# A minibinder and its TIGR02647 target, one variant at a time

The starting design is a 91-residue minibinder that rests its first and third helices against a largely helical TIGR02647 family protein from Alphaproteobacteria.

Target sequence: MSHADRELLTALAAMCAQYLENDGVLDHQCMSAGEKAVRVLIQHGLVTPSARGGAWTDAGRAVLRDA

Starting binder sequence: SLRRAMENFLRLVRRLMRESSPEVARKIRPHLDKALKVAEEVTKELARLYAKGSSPENLRKINETTAKGLEAWMELLIDTLNIPQEARAAQ

Modelled complex:
């Protein structure tokens, strides 16, 4: 994974944290692209699937701190 | 702000295209072009809406227009991330 790929993934995570997160849970149903975005974050280990969409892993929280 | 986020994303995508093979860059380019078009349309519409004031109806339209912009940007990021990964997996 290139530096640009990592920066793009970080930007996606930050965007999801700002616009999809509600009470600590990523609610991917509030936007049509949100489901795809959360799925990408799950694929990279930043989010764990939950009944309501997803929750940040330790890796995801670390990425958001450095964002 | 949405404008600042859009400028950062454009810089990152252009860098990814420079770092990628020509074939990968050509696959990314249509997504960049689409996102630029949507970004221009959303920016223009938001400027028009903000000029109309802060009635509840107008605020709702501003939120809807912002959401459309965010969706387009999320789609660009998702598509741009997937193309290089698919190229590596095909190896």
């Amino acid at each position: 994974m290139s530096h640009a790929d990592r920066e793009l993934l970080t930007a996606l995570a930050a965007m999801c944290a700002q616009y999809l997160e509600n009470d600590g849970v990523l609610d991917h149903q509030c936007m049509s692209a949100g489901e795809k975005a959360v799925r990408v974050l799950i694929q990279h280990g930043l989010v764990t699937p939950s009944a309501r969409g997803g929750a940040w892993t330790d890796a995801g929280r670390a990425v958001l701190r450095d964002a | 702000s949405l404008r600042r986020a859009m400028e950062n994303f454009l810089r990152l995508v252009r860098r990814l295209m420079r770092e990628s093979s020509p074939e990968v860059a050509r696959k990314i380019r249509p997504h960049l072009d689409k996102a630029l078009k949507v970004a221009e349309e959303v920016t223009k519409e938001l400027a028009r809406l903000y000029a109309k004031g802060s009635s509840p109806e107008n605020l709702r339209k501003i939120n809807e227009t912002t959401a459309k912009g965010l969706e387009a940007w999320m789609e660009l990021l998702i598509d741009t991330l997937n193309i290089p990964q698919e190229a590596r997996a095909a190896q």

Helix 3 supplies most of the interface. Its Leu70, Met74, Leu77, Ile78 and Leu81 cover a hydrophobic stretch of the target that includes Leu8, Leu12, Met15 and Tyr19. Helix 1 lies alongside, adding the binder's Phe9 and Leu12. Two binder arginines, Arg15 and Arg88, form salt bridges with target Glu7 and Asp5, respectively.

All structures and effects on binding here come from computation, with nothing tested at the bench. Each variant is made from, and compared with, the best design so far, called the parent.

## Helix 3 beside target residues 31 to 36

Q: Binder Glu71 lies against target Ser32, hydrogen bonding to it and to the backbone of Ser32 and Ala33. What does E71S do?

A: The modelled interface improves, and E71S is carried forward. Serine only grazes target Met31 and Ala33 in this structure, so added contact does not explain the gain. Possibly a small, neutral group is easier to accommodate by this loop than a carboxylate that must shed water.

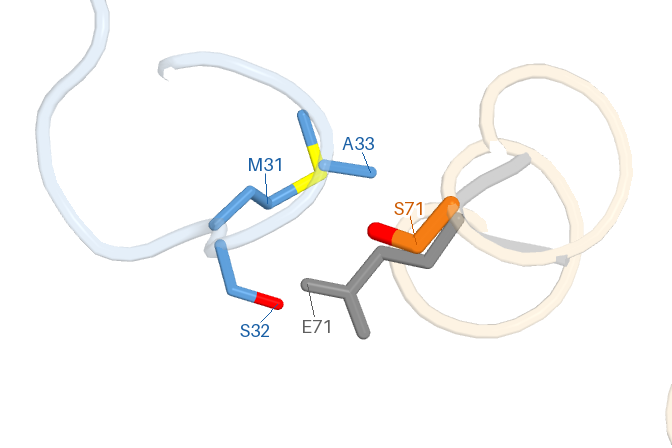
E71S, with the old side chain in gray, the new one in orange, and target Met31, Ser32 and Ala33 in blue. Each close-up shows one of several predicted models, with close polar atoms joined by dashes; the text counts only contacts that most of the models share.

Q: One turn along, binder Glu75 rests on target Ala33. How does E75Q fare?

A: This replacement is predicted to be advantageous and joins the parent. Gln75 hydrogen bonds to target Lys36, a plausible source of the benefit. Elsewhere, binder Leu16 picks up target Ala4 and Leu8, while binder Ile78 loses target Leu12.

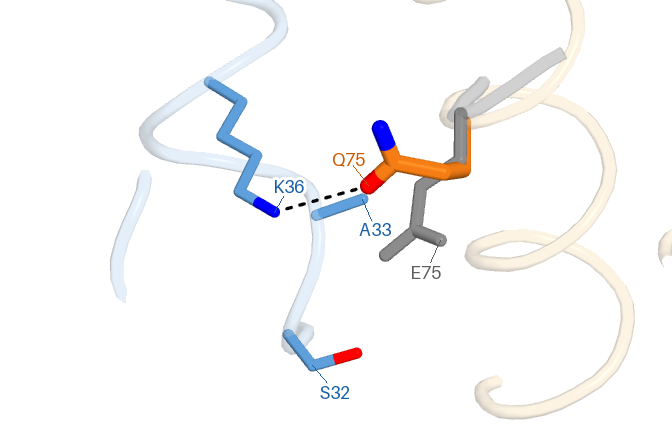
E75Q beside target Ser32, Ala33 and Lys36.

## The target's first helix and the polar edges

Q: Binder Leu81, on helix 3, sits against target Asp5, Leu8 and Leu9. What happens with L81F?

A: It is expected to hurt, so leucine stays. The ring keeps target Asp5 and Leu8 and reaches Val40 and His44, but gives up Leu9. Binder Ser71, Met74 and Ile78 also lose contacts, suggesting that the extra bulk shifts how the helix is seated.

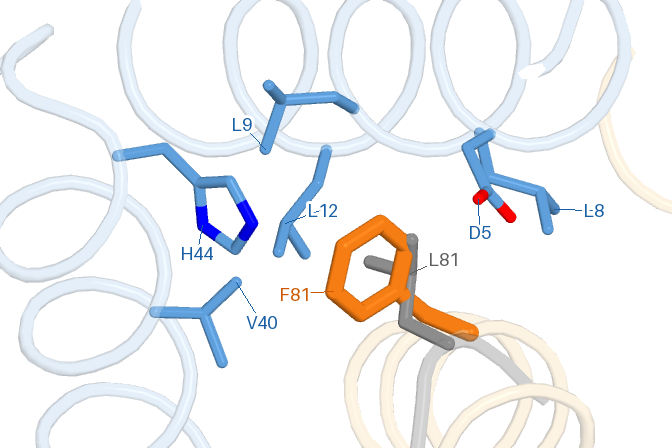
L81F among target Asp5, Leu8, Leu9, Val40 and His44.

Q: On helix 1, binder Arg15 forms a salt bridge with target Glu7. What follows from R15E?

A: The modelled interface deteriorates, and the parent is unchanged. Glu15 finds no lasting partner, and binder Met74 and Leu81 lose target Ala33 and Asp5, respectively. Swapping an attractive charge for a repulsive one is the likely cause.

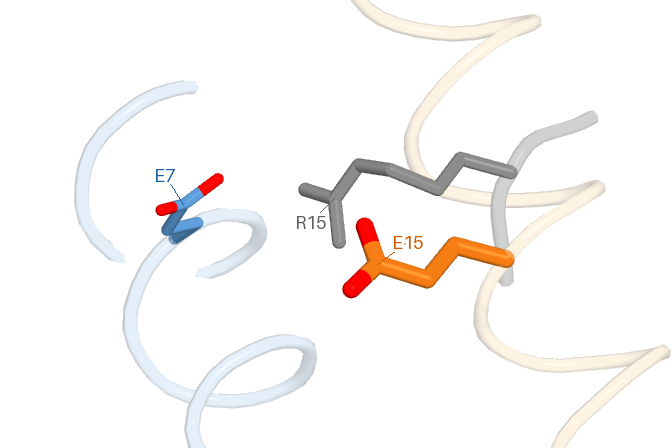
R15E with target Glu7.

Q: In the current parent, binder Ser71 hydrogen bonds to target Ser32, including its backbone. What is the effect of S71D?

A: The replacement is predicted to destabilize the complex and is dropped. Yet Asp71 keeps those bonds, adds one to the backbone of target Ala33 and rests against that residue. Both acids tried here trail serine, which suggests that the hydrogen bonds do not repay the cost of placing a charge at this spot.

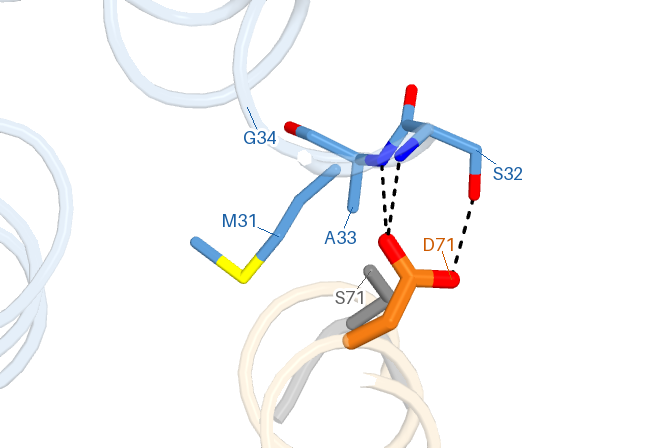
S71D next to target Met31, Ser32, Ala33 and Gly34.

Q: Binder Leu81 still touches target Asp5, Leu8 and Leu9. What about L81P?

A: This is predicted to be severely damaging, and Leu81 remains. No reliable bound arrangement emerges, so there are no new contacts to read. Proline lacks the backbone NH needed for helical hydrogen bonding and probably distorts helix 3, besides removing leucine's hydrophobic reach.

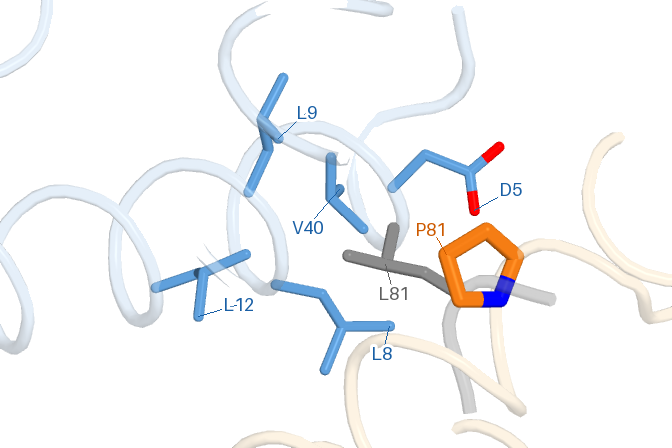
L81P with target Asp5, Leu8, Leu9, Leu12 and Val40.

Q: Binder Arg15 pairs with target Glu7. How does R15K compare?

A: Lysine is expected to hurt, so arginine is retained. The salt bridge survives, but binder Leu16 loses target Leu8, and binder Trp73 loses target Met15. Positive charge alone seems insufficient; arginine's length and broad guanidinium group may suit the spacing better.

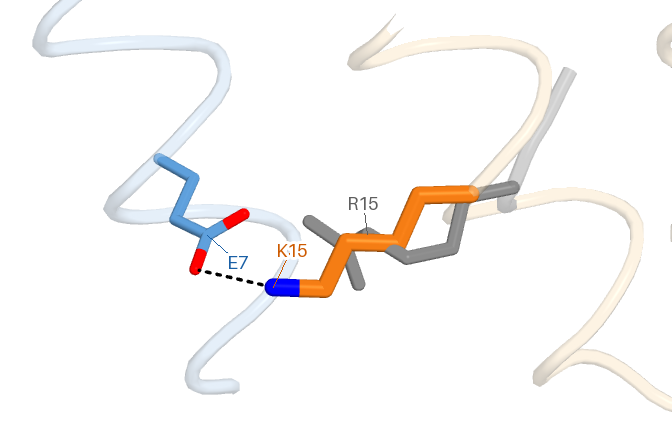
R15K with target Glu7.

Q: Binder Gln75 hydrogen bonds to target Lys36. What does Q75D bring?

A: It is predicted to be tolerated, with no clear difference, and the parent keeps glutamine. Asp75 makes a salt bridge with Lys36, and binder Ile78 regains target Leu12. The earlier benefit of E75Q may therefore reflect engaging Lys36, which the original glutamate does not do, more than removing a charge.

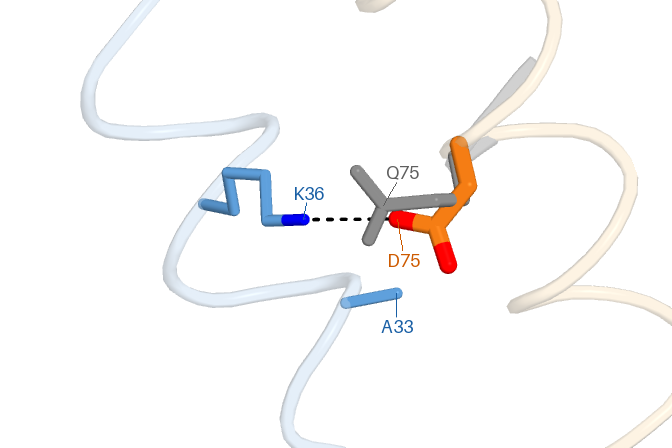
Q75D near target Ala33 and Lys36.

## The hydrophobic face around target Leu8, Leu12 and Met15

Q: Binder Leu16, on helix 1, contacts target Ala4 and Leu8. What comes of L16I?

A: Isoleucine is predicted to stabilize the complex and is kept. It touches the same target residues, while binder Ile78 recovers target Leu12. Moving the branch closer to the backbone may let the two binder helices settle more snugly on this surface.

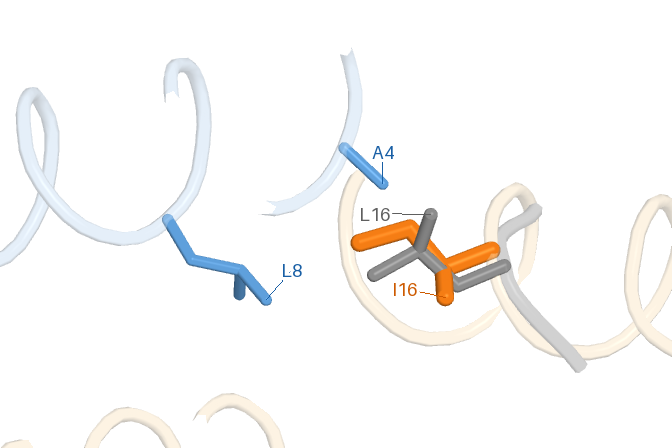
L16I against target Ala4 and Leu8.

Q: On helix 3, binder Leu70 meets target Met15, Tyr19 and Met31. How does L70V turn out?

A: The modelled interface improves, making this variant the parent. Valine has the same partners, so the contacts offer no direct explanation. A shorter hydrophobic side chain might fit among these large neighbors with less crowding.

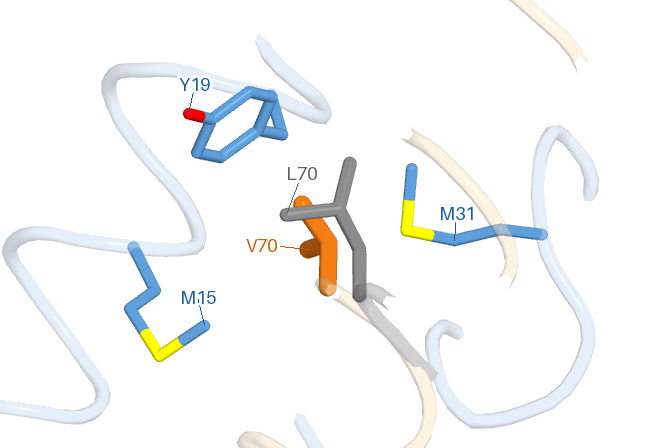
L70V among target Met15, Tyr19 and Met31.

Q: Binder Met74 nestles among target Leu12, Met15, Cys16, Leu20, Met31 and Ala33. What does M74H do?

A: It is predicted to destabilize the complex greatly, and methionine stays. Histidine retains target Leu12, Met15 and Leu20 and adds Ala37, but loses Cys16, Met31 and Ala33. A rigid, polar ring is probably a poor match for a greasy pocket that flexible methionine can follow.

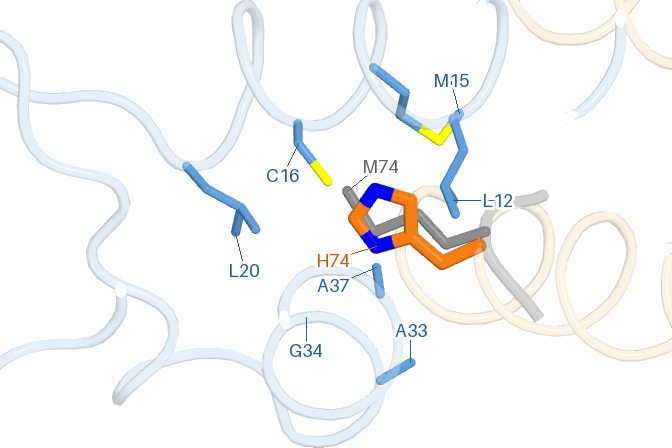
M74H surrounded by target Leu12, Met15, Cys16, Leu20, Ala33 and Ala37.

Q: Binder Phe9, on helix 1, leans on target Ala11. What is the result of F9V?

A: The replacement is expected to help and is carried forward. Val9 merely brushes target Met15, and binder Val70 loses its contact with that residue. The contacts do not account for the gain, though removing a bulky ring may ease the fit of helix 1.

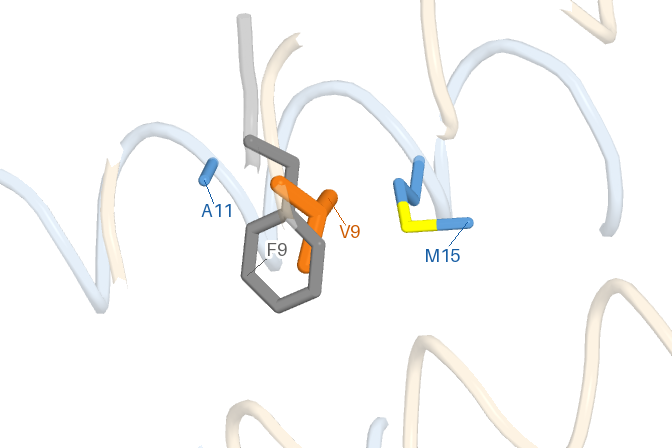
F9V beside target Ala11 and Met15.

Q: Binder Ser71 now hydrogen bonds to target Ser32 and the Ala33 backbone, while binder Leu77 lies on target Ala11 and Leu12. How does S71V/L77T fare?

A: Together they are predicted to be damaging, and neither is kept. Val71 trades the hydrogen bonds for packing against target Met31 and Ala33, and Thr77 touches target Leu8 and Leu12. Among other shifts, binder Leu2 gains target Met15 and Gln18, while binder Ala67 loses target Met31. Either the lost bonds or a smaller, polar residue on the hydrophobic face could be responsible; this variant cannot separate them.

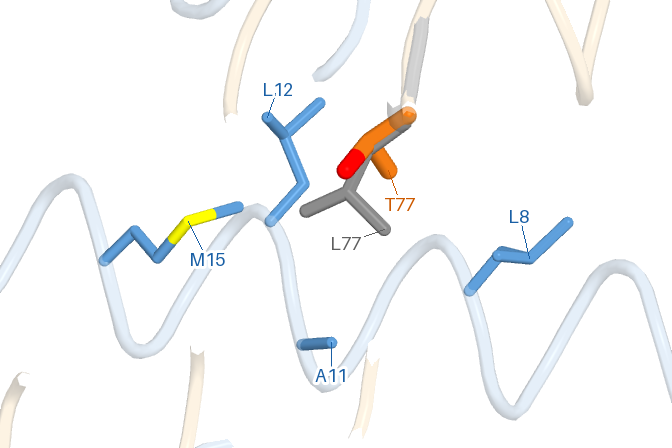
L77T, from the S71V/L77T variant, with target Leu8, Ala11, Leu12 and Met15.

Q: Binder Trp73 touches target Met15, while Pro84, farther along helix 3, has no consistent target partner. What happens with W73M/P84L?

A: The pair is predicted to be advantageous, and both enter the parent. Met73 stays on target Met15, and Leu84 skims target Ala4, Asp5 and Leu8. Binder Val9 and Val70 now press against Met15 too, and binder Met74 regains target Ala33, although hydrogen bonds from binder Ser71 to target Ala33 and binder Gln85 to target Asp5 disappear. Closer packing around Met15 and a more regular helix without proline are both plausible, but neither replacement can claim the credit alone.

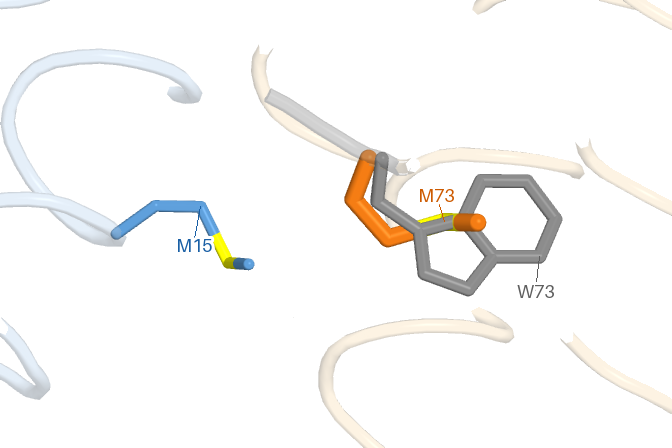
W73M, from the W73M/P84L variant, with target Met15.

## The periphery and the central pocket

Q: Near the binder's C terminus, Arg88 forms a salt bridge with target Asp5. What does R88D do?

A: The modelled interface holds about level, and the parent keeps Arg88. Asp88 sits close to the like-charged Asp5 with no evident penalty. Perhaps water and a mobile helix end soften the repulsion. Compare binder Arg15, where charge reversal is expected to hurt: salt bridges need not matter equally.

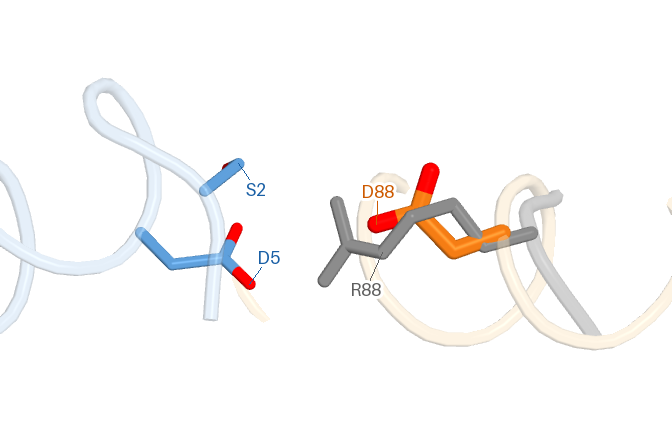
R88D near target Ser2 and Asp5.

Q: Binder Val13, on helix 1, makes only glancing contact with target Leu8. How does V13A compare?

A: Alanine is predicted to be tolerated, without a clear gain, so valine remains. Ala13 makes no persistent contact with the target. There is probably little interaction to lose here.

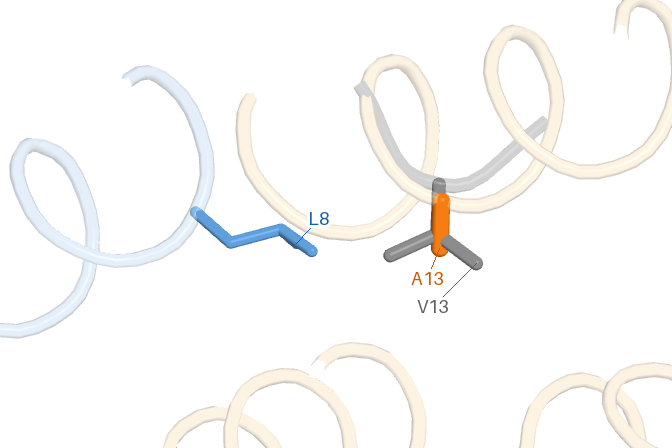
V13A with target Leu8.

Q: Binder Met74 now contacts target Leu12, Met15, Cys16, Leu20, Ala33 and Ala37. What follows from M74E?

A: The modelled interface deteriorates, and the parent stands. Glu74 hydrogen bonds to the backbone of target Gly34 but keeps only Leu12 and Ala37 as packing partners. Binder Ser71 also loses its bonds to target Ser32. As with histidine, the likely problem is polarity in a hydrophobic pocket.

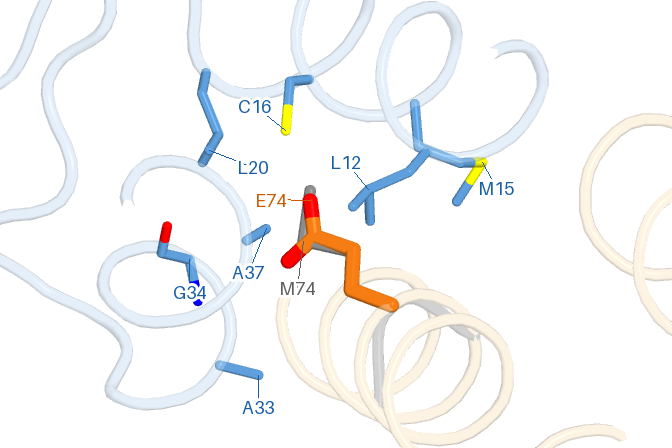
M74E among target Leu12, Met15, Cys16, Leu20, Gly34 and Ala37.

## What this target wants from a binder

The best design combines F9V/L16I/L70V/E71S/W73M/E75Q/P84L. Its modelled interface improves greatly on that of the starting design and is predicted with confidence.

Final binder sequence: SLRRAMENVLRLVRRIMRESSPEVARKIRPHLDKALKVAEEVTKELARLYAKGSSPENLRKINETTAKGVSAMMQLLIDTLNILQEARAAQ

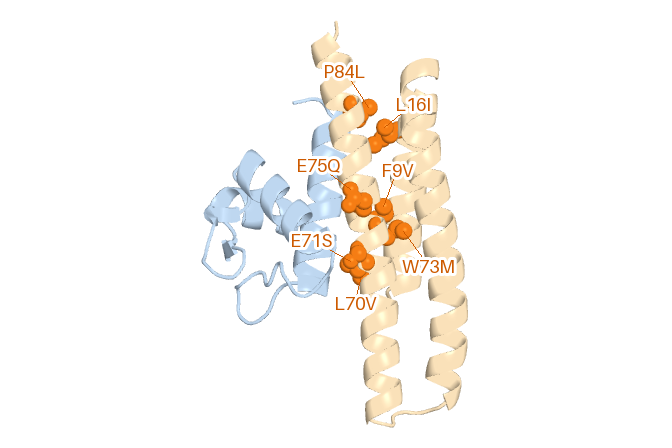
The final complex, with the target in pale blue, the binder in pale orange, and side chains that differ from the start as orange spheres.

The predictions favor an unbroken helix 3 with a hydrophobic face. Binder Met74 fills the pocket around target Leu12, Met15, Cys16 and Leu20, and binder Leu81 covers target Leu8 and Leu9. Binder Leu77 and Ile78 pack between them, though neither is varied alone. Around this core, moderately sized hydrophobic side chains are preferred: valine at binder positions 9 and 70, and isoleucine at 16. Met73 and Leu84 are supported only as a pair.

At the edges, the models favor binder Arg15 opposite target Glu7, a small, neutral serine at 71 beside target Ser32, and glutamine or aspartate at 75 to meet target Lys36. Binder positions 13 and 88 each accept the one replacement tried.

The predictions argue most strongly against proline at binder position 81 and histidine at 74. They also disfavor phenylalanine at 81, glutamate at 74, either acid at 71, glutamate or lysine at 15, and the S71V/L77T combination.